# Mutating a minibinder against a Streptomyces EfeO-type cupredoxin-like domain-containing protein

Target sequence: MLATACSNGDDQPASPSPAPSSSATAGTQSITMENFAFSPADLQVRPGEKITVVNKDSAAHTVTATEGDTFDTGNIPGGKSGTFTAPAEAGEYAFVCTFHPNMTGTLIVR

Starting binder sequence: DEMEEFKRMFEKIFKQMSEKKKKKYRKVFRKSRKQFYEMYKKLRKNKKNLTPEQREEFKDFAESFISFLKSLGLDYKDFKKFIDDFLN

Backbone model:
Amino acid sequence: MLATACSNGDDQPASPSPAPSSSATAGTQSITMENFAFSPADLQVRPGEKITVVNKDSAAHTVTATEGDTFDTGNIPGGKSGTFTAPAEAGEYAFVCTFHPNMTGTLIVR
Amino acid sequence: DEMEEFKRMFEKIFKQMSEKKKKKYRKVFRKSRKQFYEMYKKLRKNKKNLTPEQREEFKDFAESFISFLKSLGLDYKDFKKFIDDFLN
Repeated sequence: MLATACSNGDDQPASPSPAPSSSATAGTQSITMENFAFSPADLQVRPGEKITVVNKDSAAHTVTATEGDTFDTGNIPGGKSGTFTAPAEAGEYAFVCTFHPNMTGTLIVR
Repeated sequence: DEMEEFKRMFEKIFKQMSEKKKKKYRKVFRKSRKQFYEMYKKLRKNKKNLTPEQREEFKDFAESFISFLKSLGLDYKDFKKFIDDFLN
């Protein structure tokens, strides 16, 4: 019985790798309005999902679908929140703030 | 008068859009115009006494709308002049 246990593997990287794999979570059900921008600008949700909209700016904002009457929060005053319901039909729905129409986003329903 | 000029400016801008863009943006354009109109009306009544906050809010509105028109390739020069004249 010849067991020569010479293990000198001291080459261990000092860097941990804590990589959570949940960054692709669909259905974040909130939109933050801050600095005249939507965050996230592209939000993926399920049909009929309720979405919370938080206005962190002092200016009023809306989340308004650009085509049809699929959704519109109306005026959300500065520092307030609102909600809307995602369309029942799958698709991509552009939206804007009607106070600041260069403020744009996309709701992806699937 | 100034109210008629305001309405004519927005009508002129909207007419520049293709039929596809008109369908896509009619609701947004109409709501933005109404919101501008209400703000303009309010500020016009006390133009000499605008607070810095009122001036900045109106300017932010105008700059956002100009950026929107630029992104669509629309002529915004008359609108920009109107805003500049009002704030001066």

All structures and binding outcomes below were predicted by computation, and none was measured.

## Step 1: p.Val28Trp

Val28, in the binder's second helix, rested against target Thr66 and Val96. Once p.Val28Trp was introduced, the design became a weaker predicted binder, and the starting sequence remained the parent. The variant had no reliable bound pose. An indole ring was probably too bulky for a space that suited valine.

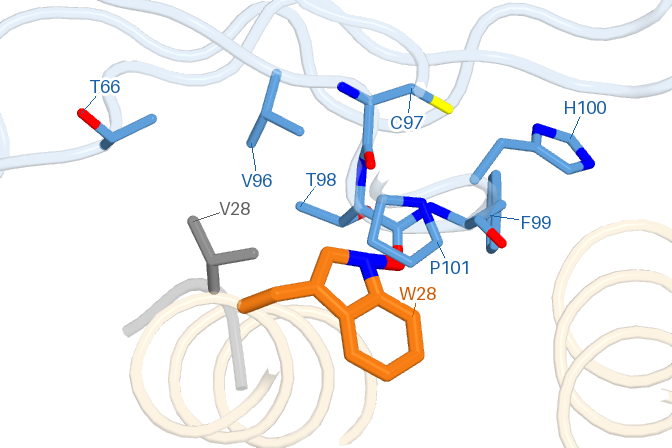
The p.Val28Trp mutation near target Thr66 and Val96, with the old side chain gray, the new one orange and target residues blue. These views use one predicted model apiece and draw its polar contacts as dashes; only those that persist from model to model count as bonds in the text.

## Step 2: p.Ser67Ile/p.Phe68Arg

In the binder's third helix, Ser67 touched target Asn102, and Phe68 lay against Pro101 and Asn102. Predicted binding went down with p.Ser67Ile/p.Phe68Arg, and the pair was discarded. No dependable pose emerged. Replacing an aromatic ring with a charged group beside proline may have been costly, but this step did not separate the mutations.

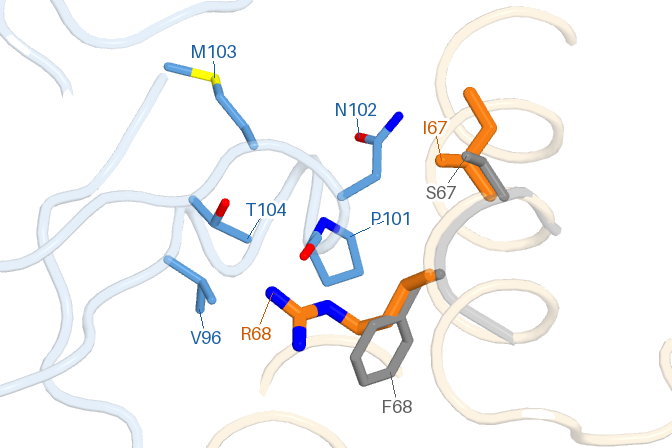
The p.Ser67Ile/p.Phe68Arg variant laid onto the earlier pose, near target Pro101 and Asn102.

## Step 3: p.Lys27Glu/p.Gln35Phe

Binder Lys27 formed a salt bridge with target Asp69 and hydrogen bonds to the backbone of Ala65 and Gly68. Binder Gln35 hydrogen-bonded to target Thr98 and leaned on Phe99. Relative to the parent sequence, p.Lys27Glu/p.Gln35Phe seemed to disfavor the modelled complex and was dropped. Its placement was uncertain. Glutamate could have repelled Asp69, and phenylalanine could not supply glutamine's hydrogen bond, so either might have contributed.

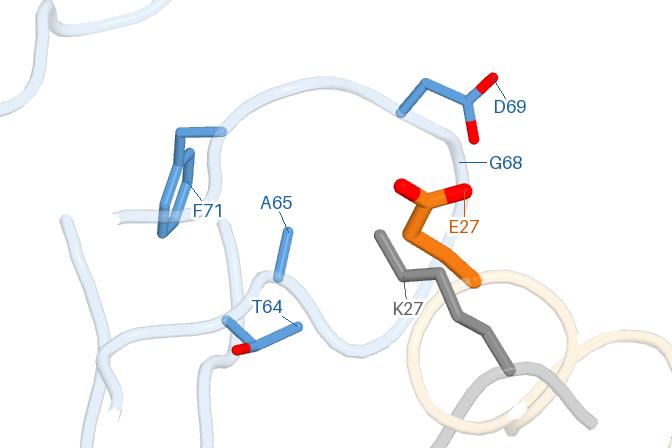
The p.Lys27Glu mutation near target Ala65, Gly68 and Asp69.

## Step 4: p.Asp60Glu/p.Phe65Met

In the third helix, binder Asp60 only grazed target Phe36 and His100, while Phe65 sat against Pro101. The model indicated that p.Asp60Glu/p.Phe65Met strengthened the interface, and this became the parent sequence. Glu60 now packed against target Phe36, and Met65 kept the proline contact. Glutamate's extra methylene may have supplied reach, or methionine may have fitted more easily than a rigid ring.

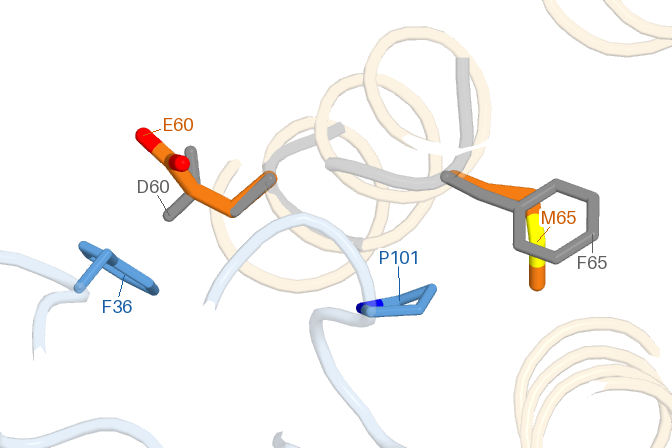
The p.Asp60Glu/p.Phe65Met mutations by target Phe36 and Pro101, with the old binder laid onto the new pose.

## Step 5: p.Met65Leu

Binder Met65 lay against target Pro101. In silico, p.Met65Leu raised the expected affinity, and it was carried forward. Leu65 touched the same residue, so the contacts alone did not explain the gain. Leucine may have covered the nonpolar proline ring while giving up less flexibility on binding.

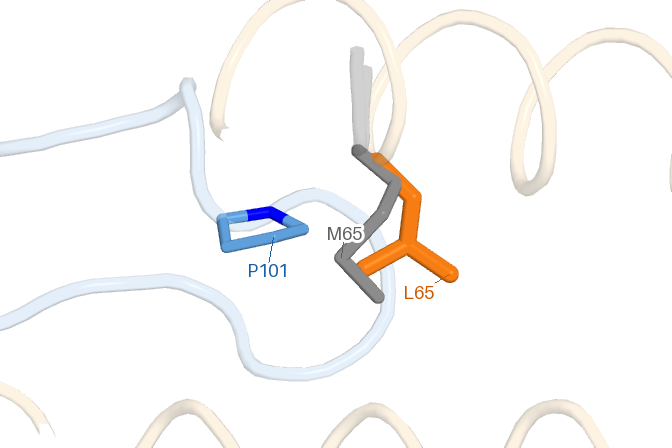
The p.Met65Leu mutation beside target Pro101.

## Step 6: p.Phe68Trp

In the current parent sequence, Phe68 touched only target Pro101. With p.Phe68Trp introduced, the design became a tighter predicted binder and the new parent. Trp68 spanned both Pro101 and Asn102. Aromatic faces pack well against proline, and the larger indole probably covered more of this loop.

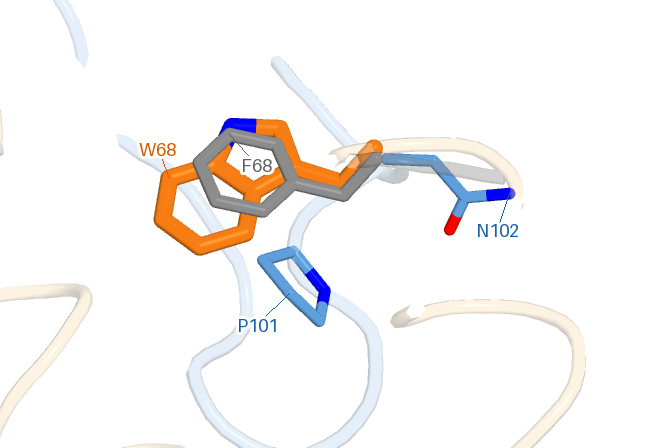
The p.Phe68Trp mutation beside target Pro101 and Asn102.

## Step 7: p.Lys24Arg/p.Phe61Met

Binder Lys24, in the second helix, rested on target Glu67, and Phe61, in the third, on Phe99. Computed binding went up with p.Lys24Arg/p.Phe61Met, and both mutations were kept. Arg24 added a salt bridge to Glu67, Met61 still touched Phe99, and binder Gln35 gained a hydrogen bond to the Phe99 backbone. The new charge pair was a plausible cause, although methionine could also have helped.

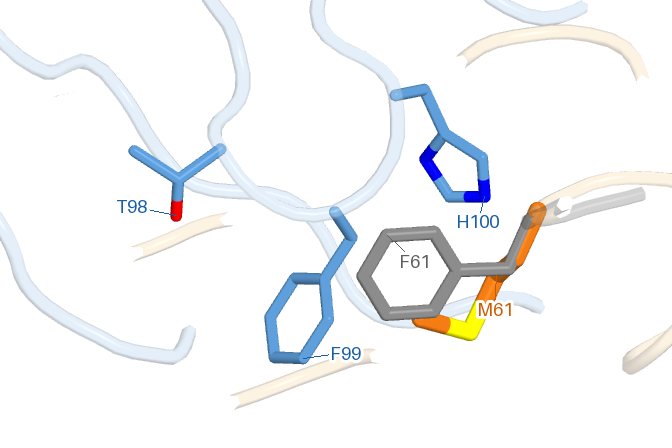
The p.Phe61Met mutation near target Thr98, Phe99 and His100.

## Step 8: p.Arg24Asn

Binder Arg24 both packed against target Glu67 and paired with its charge. Compared with the parent sequence, p.Arg24Asn seemed to strongly disfavor the predicted complex, so arginine stayed. Asn24 still touched Glu67, but the salt bridge was gone. This suggested that the site needed a long, positive side chain and that proximity alone was not enough.

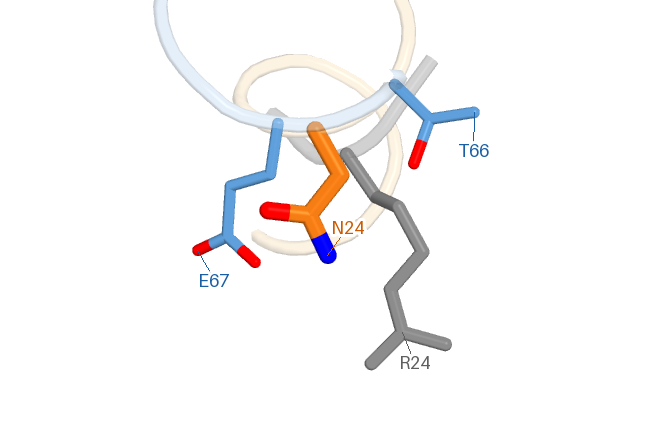
The p.Arg24Asn mutation near target Thr66 and Glu67.

## Step 9: p.Lys27Asn/p.Ser64Asn

Binder Lys27 still held target Asp69 and the backbone of Ala65 and Gly68. Binder Ser64, in the third helix, touched target His100 and hydrogen-bonded to the backbone and side chain of Asn102. According to the model, p.Lys27Asn/p.Ser64Asn greatly weakened the interface, and it was rejected. No trustworthy pose was found. Asparagine lacked lysine's charge and reach, and it may also have crowded serine's site.

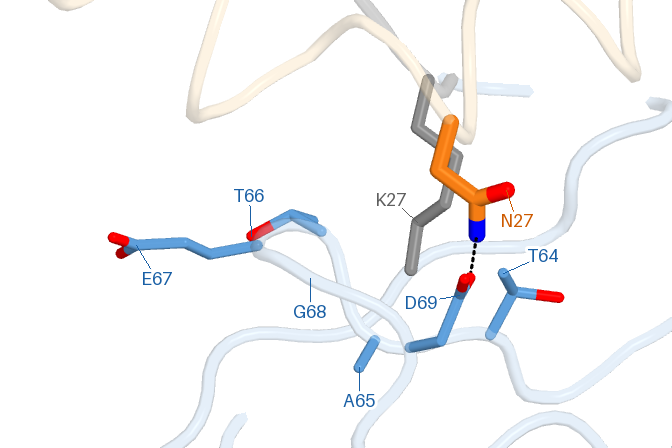
The p.Lys27Asn mutation near target Ala65, Gly68 and Asp69.

## Step 10: p.Lys27Pro/p.Glu60Gln

Binder Lys27 had the same partners as before, and Glu60 lay against target Phe36. In silico, p.Lys27Pro/p.Glu60Gln sharply lowered the expected affinity, leaving the parent sequence unchanged. Pro27 merely brushed target Thr66 and Gly68, and Gln60 hardly reached Phe36 and His100. Proline removed the salt bridge and hydrogen bonds and may have distorted the helix, though the glutamine's share of the loss was unknown.

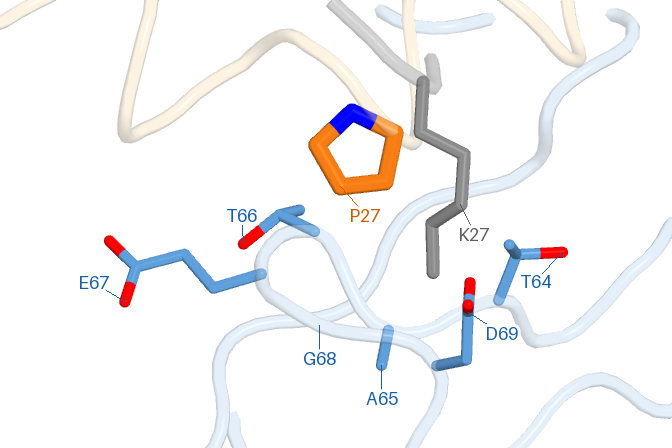
The p.Lys27Pro mutation near target Thr66, Gly68 and Asp69.

## Step 11: p.Glu60Trp/p.Ser64Gln

One helical turn apart, binder Glu60 met target Phe36, and Ser64 met His100 and Asn102. Once p.Glu60Trp/p.Ser64Gln was introduced, the design became a much weaker predicted binder and was set aside. It could not be placed on the target with confidence. Both side chains had grown, and either might have pushed the third helix away.

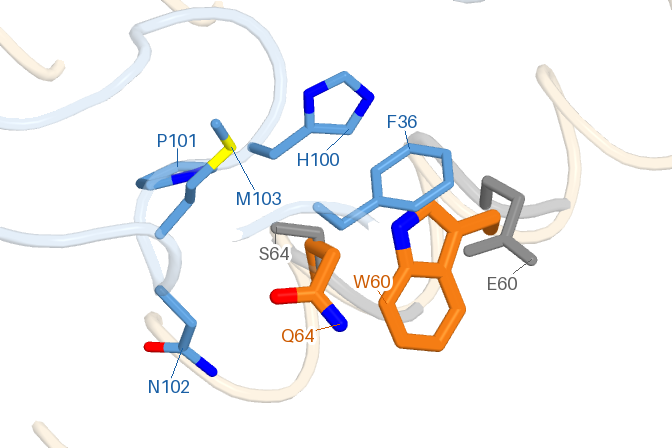
The p.Glu60Trp/p.Ser64Gln mutations near target Phe36, His100 and Asn102.

## Step 12: p.Ser32Ile

Binder Ser32, in the second helix, hydrogen-bonded to the backbone of target Thr98. Predicted binding rose with p.Ser32Ile, which joined the parent sequence. Ile32 packed against Thr98 and Pro101, and this nonpolar contact apparently outweighed the lost hydrogen bond.

Other contacts shifted too. Binder Tyr25 reached target Thr66, Lys31 formed a salt bridge with Asp69, and Ser64 bonded to the His100 backbone. Meanwhile, binder Lys27 lost its backbone hydrogen bonds, and Val28 left target Val96. Part of the gain may therefore have come from a reseating of the binder.

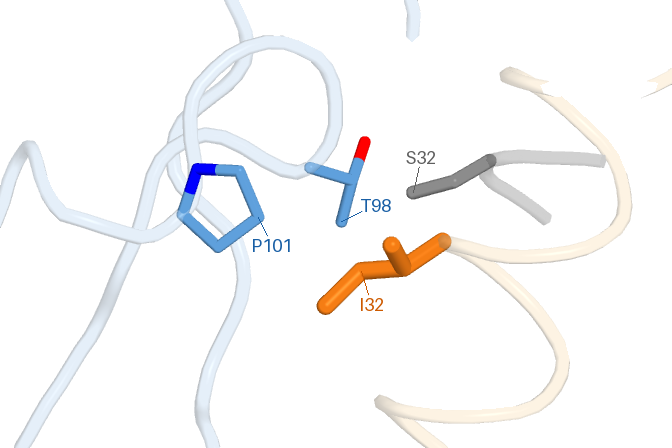
The p.Ser32Ile mutation beside target Thr98 and Pro101.

## Step 13: p.Tyr25Gln/p.Leu65Thr

Binder Tyr25, in the second helix, rested on target Thr66, and Leu65 on Pro101. Against the parent sequence, p.Tyr25Gln/p.Leu65Thr seemed much less favorable to the modelled complex and was not kept. Gln25 only skimmed Thr66 and Glu67, Thr65 scarcely met Pro101, and binder Ser67 lost touch with Asn102. Smaller, more polar residues probably left both patches poorly covered.

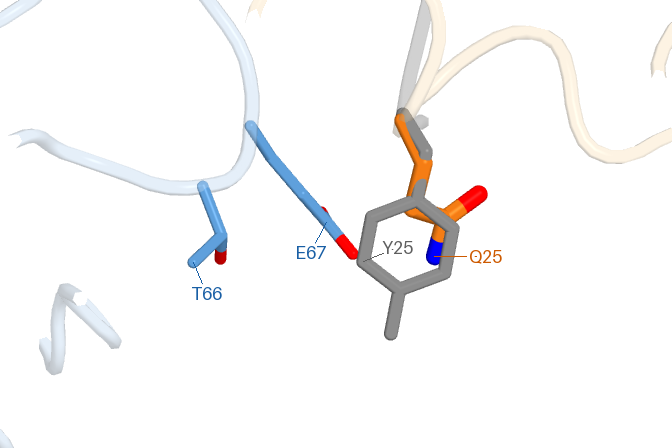
The p.Tyr25Gln mutation near target Thr66 and Glu67.

## Step 14: p.Leu65Arg

Binder Leu65 again started out against target Pro101. The model indicated that p.Leu65Arg weakened the interface, so leucine was retained. Arg65 still touched Pro101 and added hydrogen bonds to the backbone of Thr98 and Phe99, while binder Ser64 lost its bond to the His100 backbone. The new bonds probably failed to repay the cost of burying a charge at a largely nonpolar site.

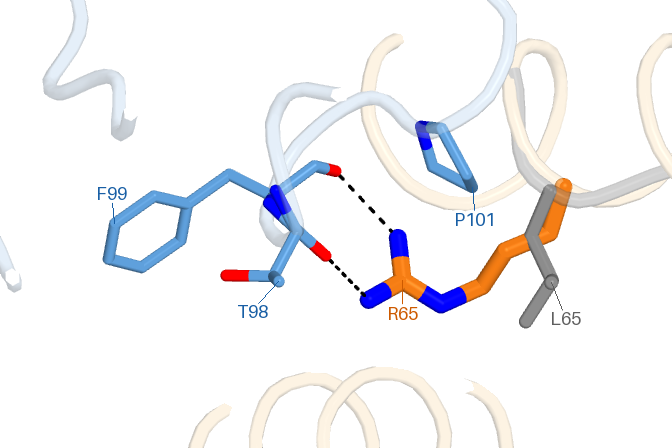
The p.Leu65Arg mutation near target Thr98, Phe99 and Pro101.

## Step 15: p.Ser67Ile

Binder Ser67 lay against target Asn102. In silico, p.Ser67Ile left the expected affinity about the same, and it was not adopted. Ile67 kept that contact and found no new partner. This tolerance pointed to p.Phe68Arg as the likelier cause of the loss in step 2, although the parent sequence had changed since then.

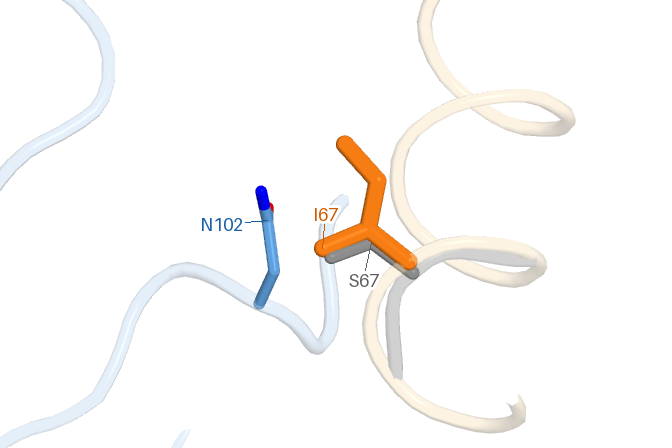
The p.Ser67Ile mutation beside target Asn102.

## Step 16: p.Gln35Tyr/p.Ser64Ile

Binder Gln35 packed against target Thr98 and Phe99 and hydrogen-bonded to both, the latter through its backbone. Binder Ser64 bonded to the His100 backbone and to the backbone and side chain of Asn102. With p.Gln35Tyr/p.Ser64Ile in place, the design became a far weaker predicted binder and was discarded. No reliable pose remained. Isoleucine could not replace serine's hydroxyl, and tyrosine was probably the wrong shape to replace glutamine's amide.

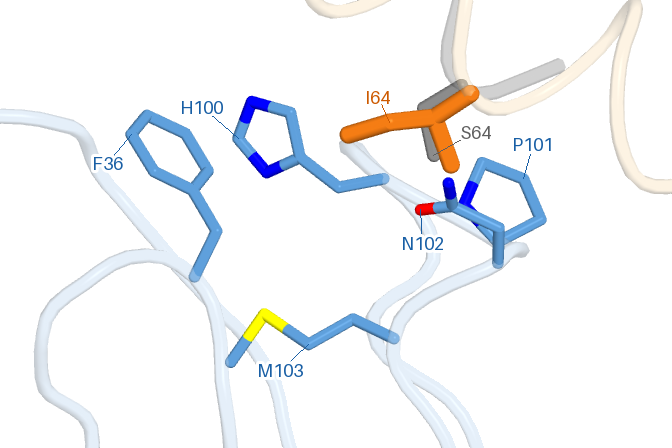
The p.Ser64Ile mutation near target His100 and Asn102, with the variant laid onto the earlier pose.

## Step 17: p.Phe36Asn/p.Ser71Arg

Neither the binder's own Phe36, in the second helix, nor its Ser71, in the third, made lasting contact with the target. Computed binding increased with p.Phe36Asn/p.Ser71Arg, and this became the parent sequence. Asn36 also stayed clear of the target, but Arg71 hydrogen-bonded to target Asn102. Binder Lys31 gained contact with Thr98, and Ser64 gave up its bond to the Asn102 side chain. Arginine's reach offered the simplest explanation, but an indirect effect of Asn36 could not be excluded.

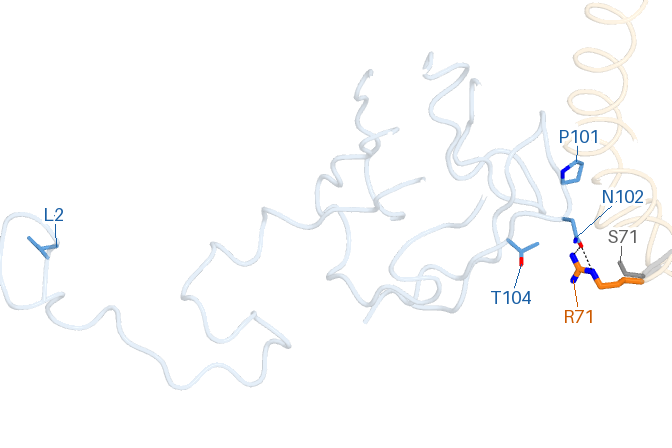
The p.Ser71Arg mutation near target Pro101, Asn102 and Thr104.

## Step 18: p.Gln35Phe

Binder Gln35 hydrogen-bonded to target Thr98 and lay against Thr98 and Phe99. Relative to the parent sequence, p.Gln35Phe seemed to strongly disfavor the predicted complex, and it was rejected. The variant had no dependable pose. Phenylalanine alone was thus enough to do harm, probably through added bulk and the lost hydrogen bond. The aromatic residues at this position may likewise have contributed to the losses in steps 3 and 16.

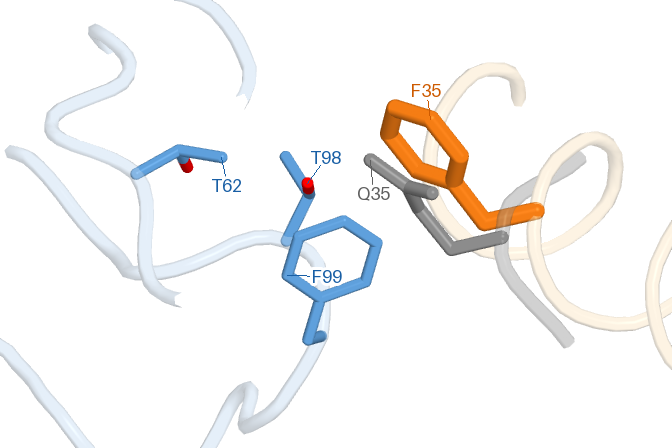
The p.Gln35Phe mutation near target Thr62, Thr98 and Phe99.

## The final design

The best design came from step 17 and carried p.Lys24Arg/p.Ser32Ile/p.Phe36Asn/p.Asp60Glu/p.Phe61Met/p.Phe65Leu/p.Phe68Trp/p.Ser71Arg. It was predicted to bind far better than the starting sequence, with a confidently modelled interface.

Final binder sequence: DEMEEFKRMFEKIFKQMSEKKKKRYRKVFRKIRKQNYEMYKKLRKNKKNLTPEQREEFKEMAESLISWLKRLGLDYKDFKKFIDDFLN

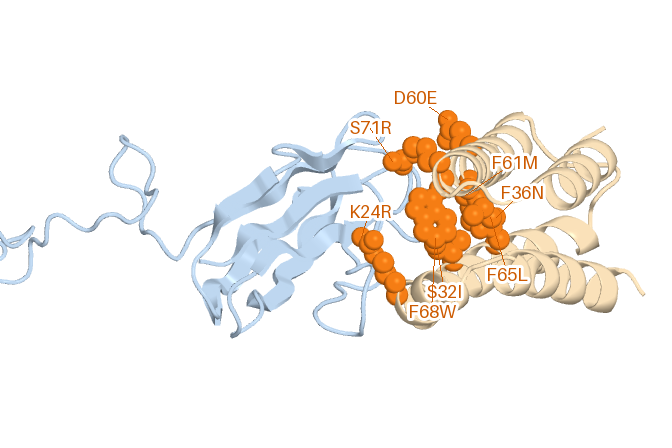
The final complex, with the target pale blue, the binder pale orange and side chains that differ from the start shown as orange spheres.

## What the predictions favored

Around target Pro101, the predictions favored nonpolar binder side chains: Ile32, Leu65 and Trp68, each supported by a single mutation. Nearby, binder Met61 covered target Phe99 and Glu60 met target Phe36, although neither was tested alone.

Facing the target's acidic loop residues, they favored long, positive side chains. Binder Arg24 paired with Glu67, Lys27 with Asp69, and Lys31 with Asp69 and Asp72. Binder Tyr25 and the compact Val28 covered target Thr66.

Along the target loop from Thr98 to Asn102, they favored hydrogen-bonding groups of suitable length: binder Gln35 for Thr98, the small Ser64 for the His100 and Asn102 backbone, and probably Arg71 for Asn102. Binder position 67 accepted either serine or isoleucine.

The predictions argued against tryptophan at binder position 28, aromatic rings at 35, asparagine at 24 and arginine at 65. Every variant that replaced Lys27 or enlarged Ser64 also fared worse, as did those with Gln25 and Thr65, Gln60 or Trp60, or Arg68. Each of these carried two mutations, so those cautions were less certain.